Side-chain swaps in a nanobody against histidinol-phosphatase

The starting design is a nanobody that rests its CDR3 loop and framework against a mostly helical patch of an Actinomycetes histidinol-phosphatase. All structures here are models, and every verdict on binding is a prediction computed from them, not a measurement.

Target: MSDDRAARIGLALRLAERAGVLSKHYFEDGTLSVQTKRDGTPVTEADREIEQTMRDAVAAHFPHDGFVGEEFPDDDGDSGYTWIVDPIDGTKSFVRGVPLYANLIALQEGDEIVFGIINMPSAGIVVHAERGKGCFRNGAPVRVSDRTTLDGAYVMATWLEDWEPEVVGDLRTQGVTVRTWGDAFGYAMVACGFADAVVDYTTQPYDLAPMPVIIEEAGGRFSSLDGRRVFNGGNGIASNGLIHEALRTYVTAPLAGHQDRRGVRL

Starting design, numbered sequentially like the target: EVQLVESGGGLVQAGGSLRLFCAASGFTVSDYSIAWLRQAPGKRREWVALINDDGETRYADSVKDRFTISRDNAKNTVSLQMNSLKPEDTAIYFCARIDSDFFDLWGQGTQVTVSS

The two are predicted to dock like this:
């Protein structure tokens, strides 16, 4: 069973390339994309086409693998492998013509994510990692930053509406720059050492599935906001590891003192 | 013109049988892997059966032992014999050619309806 991991990784890379071609085609469609992007129809068609394309290919090569996506019901498998995909991550960027959307693929073996891809076809960025083999951007090895304190740190956010306003102010007084270069791009920046962390307060599992292996193989740390090493906790924080606990303290401070907040207690 | 055309769909009672045909033109069917897929209303498309260029066959668990895929090189066709049909087999059935890892050529589909 694990002998076929290399074949699955090979397919994952080819699926990401095809998803990139498909999503870029929809992204660059000028006349129709203005009208249909506003009402969400073209993004929905792109998401469904890309997910269906991936499902068909996985079924043809590995009919016993599980498959978890955004657009269709999950397929249970019995091989011990599950594919977790997000056809287009960063749909707000996609519909607004911002080229920072991504195709996400993760390969789960048992309970562990063993391979992950962030593919950004319009930005020309592919970040991927296999457990134990390092992290790569466009074929070159990458590592997280070496910043040891919050002062001077760049922290990525996706949706600032999810952040308590005092968190942004508190981070600013610590010398942190918060930027909204988020979604999967934020995680790619952290893996490559261009940003020091990314914080997401609200996520789906397919948004984060590739991030543990990518961030950890780049030498960083990934967790939920409550500190557990999970991608399906409904939120996420990734960092260079060195600032992880300090940052997590600030971004969870408003949650402290409420008994019904995510298990945090004063 | 390179194309696939399905035929043989129709209405059949549960427990019955039906044979679908996929006629290829513009290419030799035995040079490729050919698959049958199906899509029920409001459902995603799902893989059903495959025959590769060597003649090896594979089946989805839901149809195993009930469906048989075969190839007729003289007629340049692939067929799907469907036995012991169930209402959940109701779908539009497509044949498709695999080039490398991906389906690159699709037929228009043929409707199969299994009444209870």
């Amino acid at each position: 069973m694990s002998d076929d991991r290399a074949a699955r990784i090979g397919l994952a890379l080819r699926l990401a390339e095809r998803a990139g071609v498909l999503s870029k085609h929809y992204f660059e469609d000028g006349t129709l994309s203005v009208q249909t992007k506003r009402d969400g129809t073209p993004v929905t068609e792109a998401d469904r086409e890309i997910e269906q394309t991936m499902r068909d290919a996985v079924a043809a090569h590995f009919p016993h693998d599980g498959f978890v996506g955004e657009e269709f019901p999950d397929d249970d498998g019995d091989s011990g492998y599950t594919w977790i995909v997000d056809p287009i991550d960063g749909t707000k960027s996609f519909v607004r013509g911002v080229p920072l959307y991504a195709n996400l693929i993760a390969l789960q073996e048992g309970d562990e994510i063993v391979f992950g891809i962030i593919n950004m076809p319009s930005a020309g960025i592919v970040v991927h990692a296999e457990r134990g083999k390092g992290c790569f951007r466009n074929g070159a090895p990458v590592r997280v930053s070496d910043r040891t304190t919050l002062d001077g740190a760049y922290v990525m956010a996706t949706w600032l509406e999810d952040w308590e306003p005092e968190v942004v102010g508190d981070l600013r007084t610590q010398g942190v720059t918060v930027r909204t270069w988020g979604d999967a791009f934020g995680y790619a920046m952290v893996a490559c050492g261009f940003a020091d962390a990314v914080v997401d307060y609200t996520t789906q599992p397919y948004d984060l599935a590739p991030m543990p292996v990518i961030i950890e193989e780049a030498g960083g740390r990934f967790s939920s906001l409550d500190g557990r090493r999970v991608f399906n906790g409904g939120n996420g924080i990734a960092s260079n590891g060195l600032i992880h606990e300090a940052l997590r303290t600030y971004v969870t401070a408003p949650l402290a003192g409420h008994q019904d907040r995510r298990g945090v207690r004063l | 013109e390179v194309q696939l055309v399905e035929s043989g769909g129709g209405l059949v009672q549960a427990g019955g049988s039906l044979r679908l045909f996929c006629a290829a033109s513009g290419f030799t069917v035995s040079d490729y892997s050919i698959a049958w897929l199906r899509q029920a209303p409001g459902k995603r498309r799902e893989w059903v059966a495959l025959i590769n260029d060597d003649g090896e066959t594979r089946y989805a668990d839901s149809v195993k032992d009930r469906f048989t895929i075969s190839r007729d090189n003289a007629k340049n066709t692939v067929s799907l014999q469907m036995n012991s049909l169930k209402p959940e087999d109701t779908a539009i059935y497509f044949c498709a050619r695999i080039d490398s890892d991906f389906f690159d050529l699709w037929g228009q589909g043929t409707q199969v309806t299994v009444s209870s």

In CDR3, Asp101 forms a salt bridge with target Arg14 and a hydrogen bond with His61, and also touches Leu11. Binder Phe102 lies against target Leu15, Arg18, Thr53 and Ala57, while binder Phe103 covers Asp56 and Ala60. From CDR2, Arg58 hydrogen-bonds to the target backbone at Ala60. Framework Arg44 and Arg45 pair with target Asp75 and Asp56 respectively, and framework Trp47 rests on target Pro63.

Scoring of Ser100→Lys/Phe102→Met against the target places it above the starting design in predicted binding. Met102 keeps target Leu15, Arg18 and Ala57 but gives up Thr53. Lys100 grazes target Arg14, where serine had no lasting contact. Binder Leu37 now meets target Asp56, and Asp101 loses a hydrogen bond to target His61, though a backbone bond links the two. Flexible methionine may let the loop settle differently, but neither swap is tested alone. This becomes the parent sequence, on which further swaps are made.

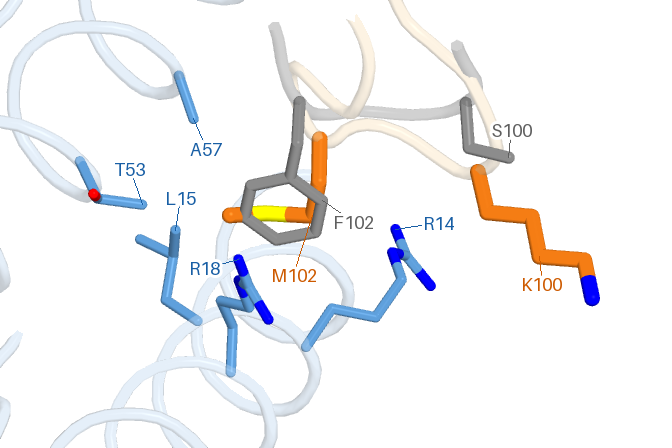
Ser100→Lys/Phe102→Met near target Arg14, Leu15, Arg18, Thr53 and Ala57, with old side chains gray, new ones orange and target residues blue. Throughout, dashed lines are the polar contacts of just the one model drawn; the text follows the consensus of the predictions, so the two can differ.

Asp101→Gly/Phe103→Lys is a large predicted loss for binding. The model finds no reliable pose, so only the old contacts can guide an explanation. Glycine cannot form the salt bridge to target Arg14, and lysine brings a charge where a ring covered target Asp56, Ala57 and Ala60. Either could be costly.

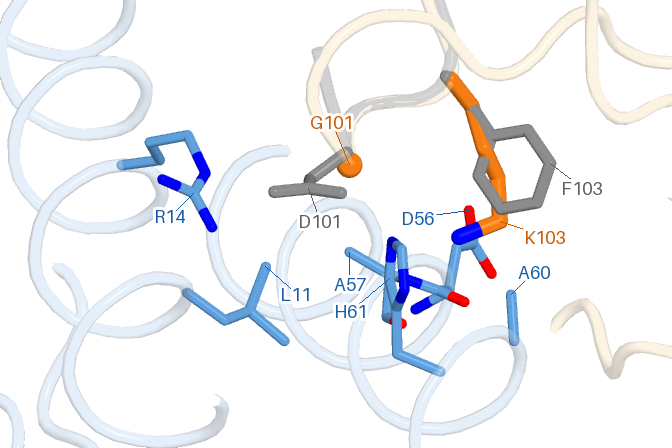
Asp101→Gly/Phe103→Lys laid onto the parent pose, near target Arg14, Asp56, Ala60 and His61.

All told, the Arg58→Lys/Asp101→Gly design is predicted to bind far more weakly than the parent sequence, and its placement is uncertain. In the parent, Arg58 hydrogen-bonds to the target backbone at both Ala60 and His61. Lysine keeps the charge but lacks the forked guanidinium group, which may be needed to span them, while glycine again removes the side chain facing target Arg14.

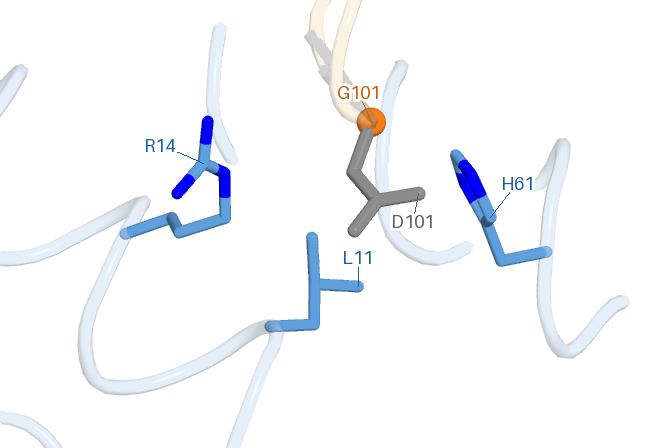
Asp101→Gly beside target Leu11, Arg14 and His61.

Arg58→Asn/Ile98→Phe, compared with the parent sequence, produces much looser predicted binding. No dependable complex emerges. Asparagine is probably too short for arginine's backbone bonds, and phenylalanine may crowd a spot where isoleucine only brushed target Ala60 and His61.

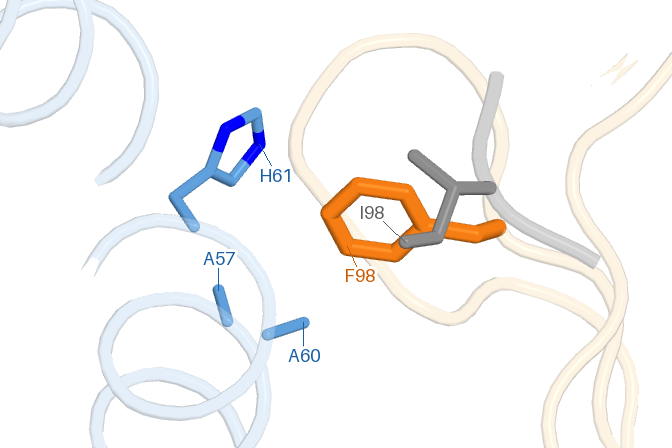
Ile98→Phe beside target Ala57, Ala60 and His61.

Scoring of Arg58→Asn/Phe103→Tyr places its predicted binding far below that of the parent sequence, with no trustworthy pose. Besides shortening binder residue 58, this design adds a hydroxyl to the ring lying over target Asp56, Ala57 and Ala60. Alanine side chains offer a hydroxyl no partner, so burying it may be unfavorable.

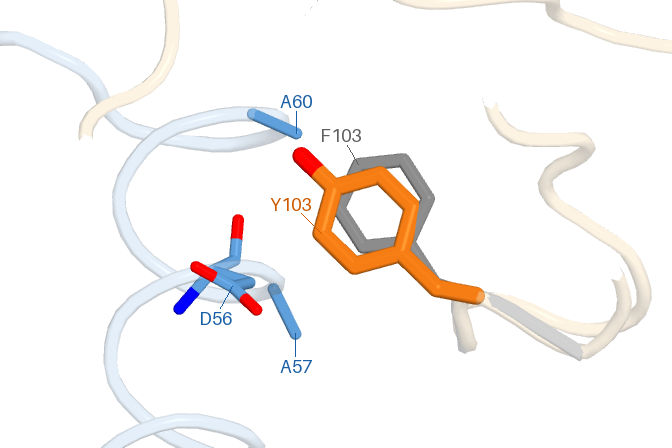
Phe103→Tyr laid onto the parent pose, by target Asp56, Ala57 and Ala60.

Leu50→Ala/Phe103→Ile is a heavy loss for modelled binding. Binder Leu50 only skimmed target Ala60, whereas Phe103 lay squarely on that helix. The new contacts cannot be read with confidence, but both swaps shrink the nonpolar surface around Ala60, and branched isoleucine may be a poor substitute for a flat ring.

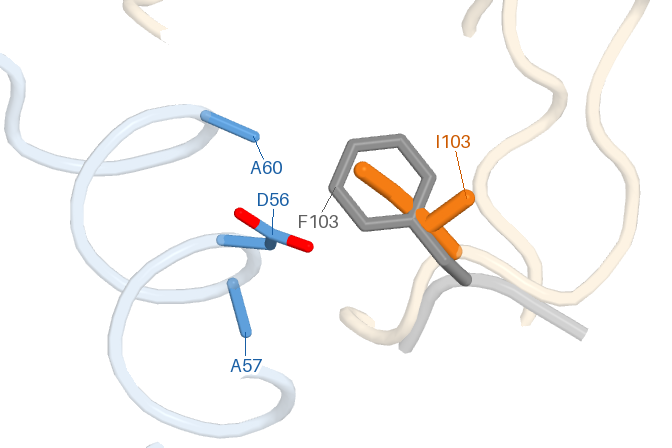
Phe103→Ile beside target Asp56, Ala57 and Ala60.

Overall, the Asp101→Leu/Met102→Thr design is expected to bind much more weakly, and the model cannot place it reliably. Leucine gives up the salt bridge to target Arg14. Threonine, short and polar, probably cannot span target Leu15, Arg18 and Ala57 as methionine did. This design alone cannot separate the two effects.

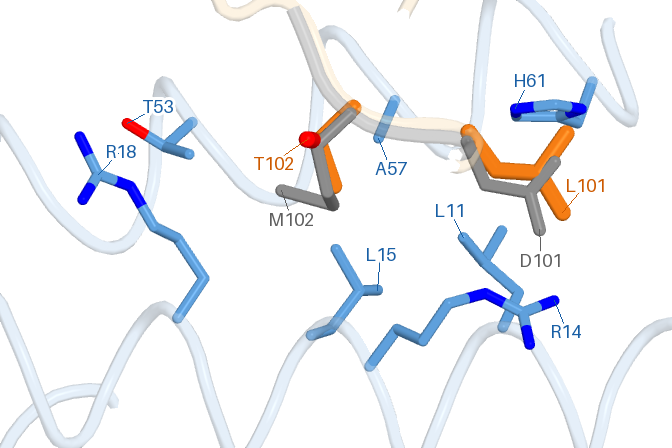
Asp101→Leu/Met102→Thr laid onto the parent pose, near target Leu11, Arg14, Leu15, Arg18 and Ala57.

Ile98→Leu/Phe103→Tyr, set against the parent sequence, gives far looser computed binding and no settled pose. The first swap merely reshapes a side chain in light contact with target Ala60 and His61. The tyrosine hydroxyl, near target Ala57 and Ala60, seems the likelier problem.

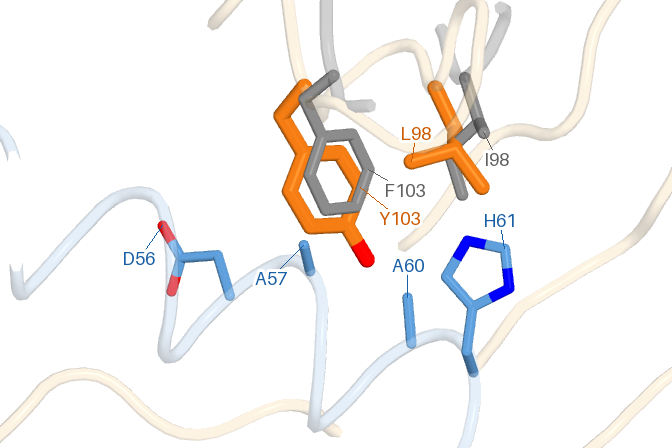
Ile98→Leu/Phe103→Tyr beside target Asp56, Ala57, Ala60 and His61.

Scoring puts Asp101→Val/Phe103→Tyr far below the parent sequence in predicted binding. The interface is again unresolved. Valine cannot pair with the charge of target Arg14, but its effect is hard to judge beside a tyrosine already present in two poorly ranked designs.

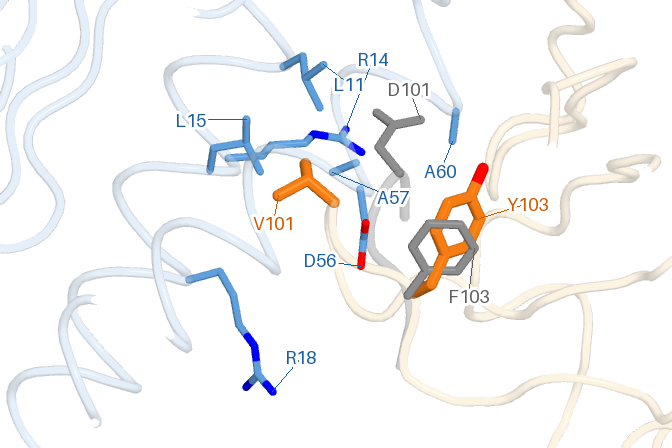
Asp101→Val/Phe103→Tyr near target Leu11, Arg14, Asp56, Ala57 and Ala60.

Leu50→Ala/Asp101→Gly is a steep predicted loss, leaving no credible pose. Alanine trims a marginal contact with target Ala60, and glycine removes the side chain that lay against target Arg14 and His61. All three designs with Gly101 fare badly, which suggests a cost from lost packing or a floppier loop.

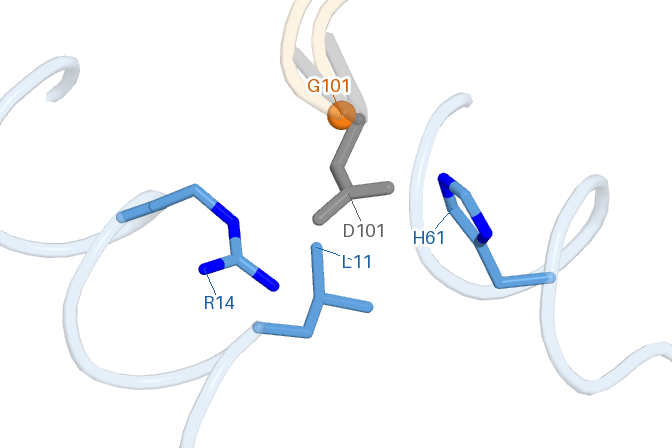
Asp101→Gly laid onto the parent pose, by target Leu11, Arg14 and His61.

All told, the Ile98→Leu/Asp101→Leu design is predicted to bind the target far more strongly. Leu101 forfeits the salt bridge but still lies against target Arg14 and His61, keeps the backbone hydrogen bond to His61, and adds contact with Leu11. Target Arg14 also gains a backbone hydrogen bond from binder Lys100 and packing from Met102. Leu98 brushes target Ala60 and His61 much as isoleucine did.

Nonpolar packing on target Leu11 and the hydrocarbon stem of Arg14 may be worth more than the charge pair, though the gain belongs to both swaps together. Each leucine appeared earlier in a losing design, which points toward their partners there, Thr102 and Tyr103, as the liabilities. This is the new parent sequence.

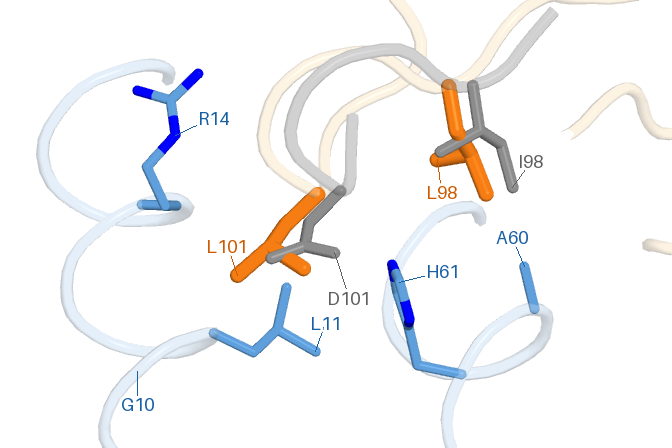
Ile98→Leu/Asp101→Leu beside target Gly10, Leu11, Arg14, Ala60 and His61.

Leu98→Phe/Phe103→Leu, compared with this parent sequence, produces much looser predicted binding, without a reliable pose. The ring over target Asp56 and Ala60 is gone, and a new one appears where leucine only grazed target Ala60 and His61. Lost coverage, crowding or both could be responsible.

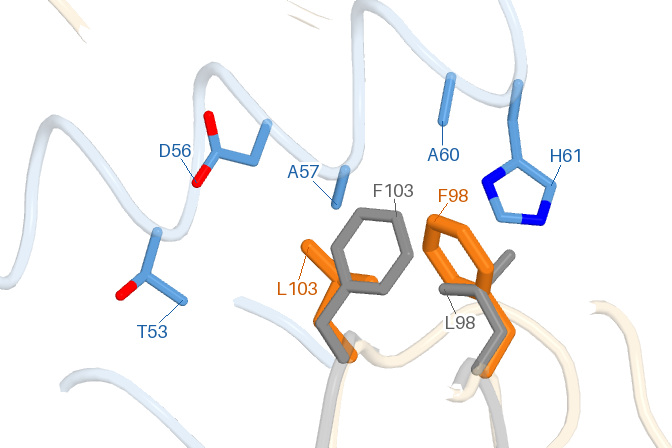
Leu98→Phe/Phe103→Leu beside target Thr53, Asp56, Ala57, Ala60 and His61.

Scoring of Ser33→Gly/Asn52→Glu places it above the parent sequence in predicted binding. Neither position, in CDR1 and CDR2 respectively, holds a lasting target contact before or after. Elsewhere, binder Lys100 now packs against target Arg14, while binder Arg58 loses its packing and hydrogen bond with target His61. These contacts do not explain the gain. Both swaps are carried forward.

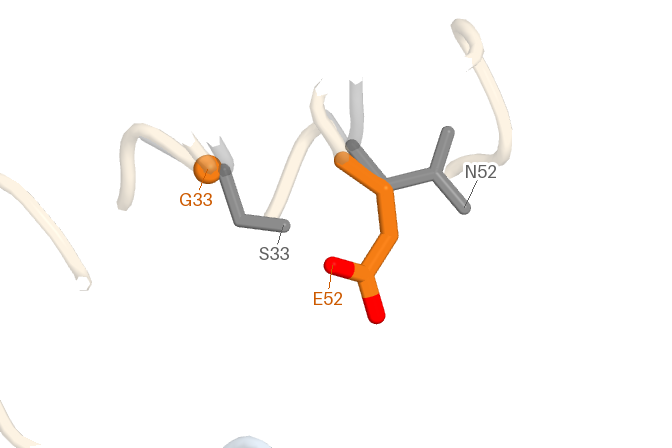
Ser33→Gly/Asn52→Glu, with no target residue near enough to be drawn.

Asp99→Ser/Met102→Gly is a large loss for predicted binding, and the pose becomes uncertain. Asp99 only skimmed target Arg14, whereas Met102 reached across target Arg14, Leu15, Arg18 and Ala57. Stripping away the methionine is the more plausible cause, though it is not isolated. The parent sequence stands.

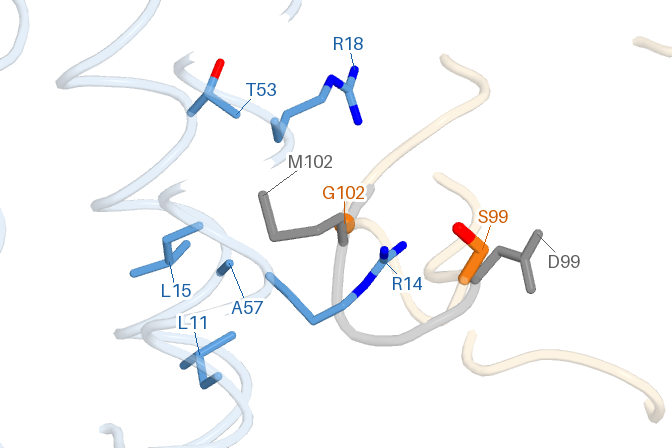
Asp99→Ser/Met102→Gly laid onto the parent pose, near target Arg14, Leu15, Arg18 and Ala57.

The best design overall carries Ser33→Gly/Asn52→Glu/Ile98→Leu/Ser100→Lys/Asp101→Leu/Phe102→Met. Its interface is modelled with confidence, and it is predicted to bind far better than the start.

Final design: EVQLVESGGGLVQAGGSLRLFCAASGFTVSDYGIAWLRQAPGKRREWVALIEDDGETRYADSVKDRFTISRDNAKNTVSLQMNSLKPEDTAIYFCARLDKLMFDLWGQGTQVTVSS

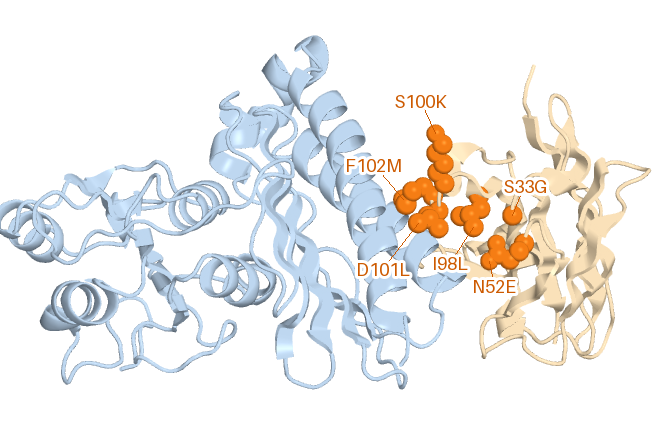
The whole final complex, with the target pale blue, the binder pale orange and side chains that differ from the start as orange spheres.

For this target, the predictions favor a nonpolar CDR3 stretch laid across the helices. That means leucine at binder position 101 against target Leu11, Arg14 and His61, a long hydrophobic side chain such as methionine at 102 against target Arg14, Leu15, Arg18 and Ala57, and phenylalanine at 103 over target Asp56 and Ala60. Binder Leu98 and Lys100 support this stretch, and backbone hydrogen bonds tie the loop to target Arg14, Arg18 and His61. The best model also keeps binder Arg58 on the target backbone, along with the packing of Leu37 and Trp47 and the salt bridges of Arg44 and Arg45, four framework residues that are never varied.

The predictions disfavor designs with glycine at binder position 101, glycine or threonine at 102, phenylalanine at 98, lysine or asparagine at 58, or any tested replacement for Phe103, even tyrosine. Because the swaps all come in pairs, each of these single-position preferences remains an inference.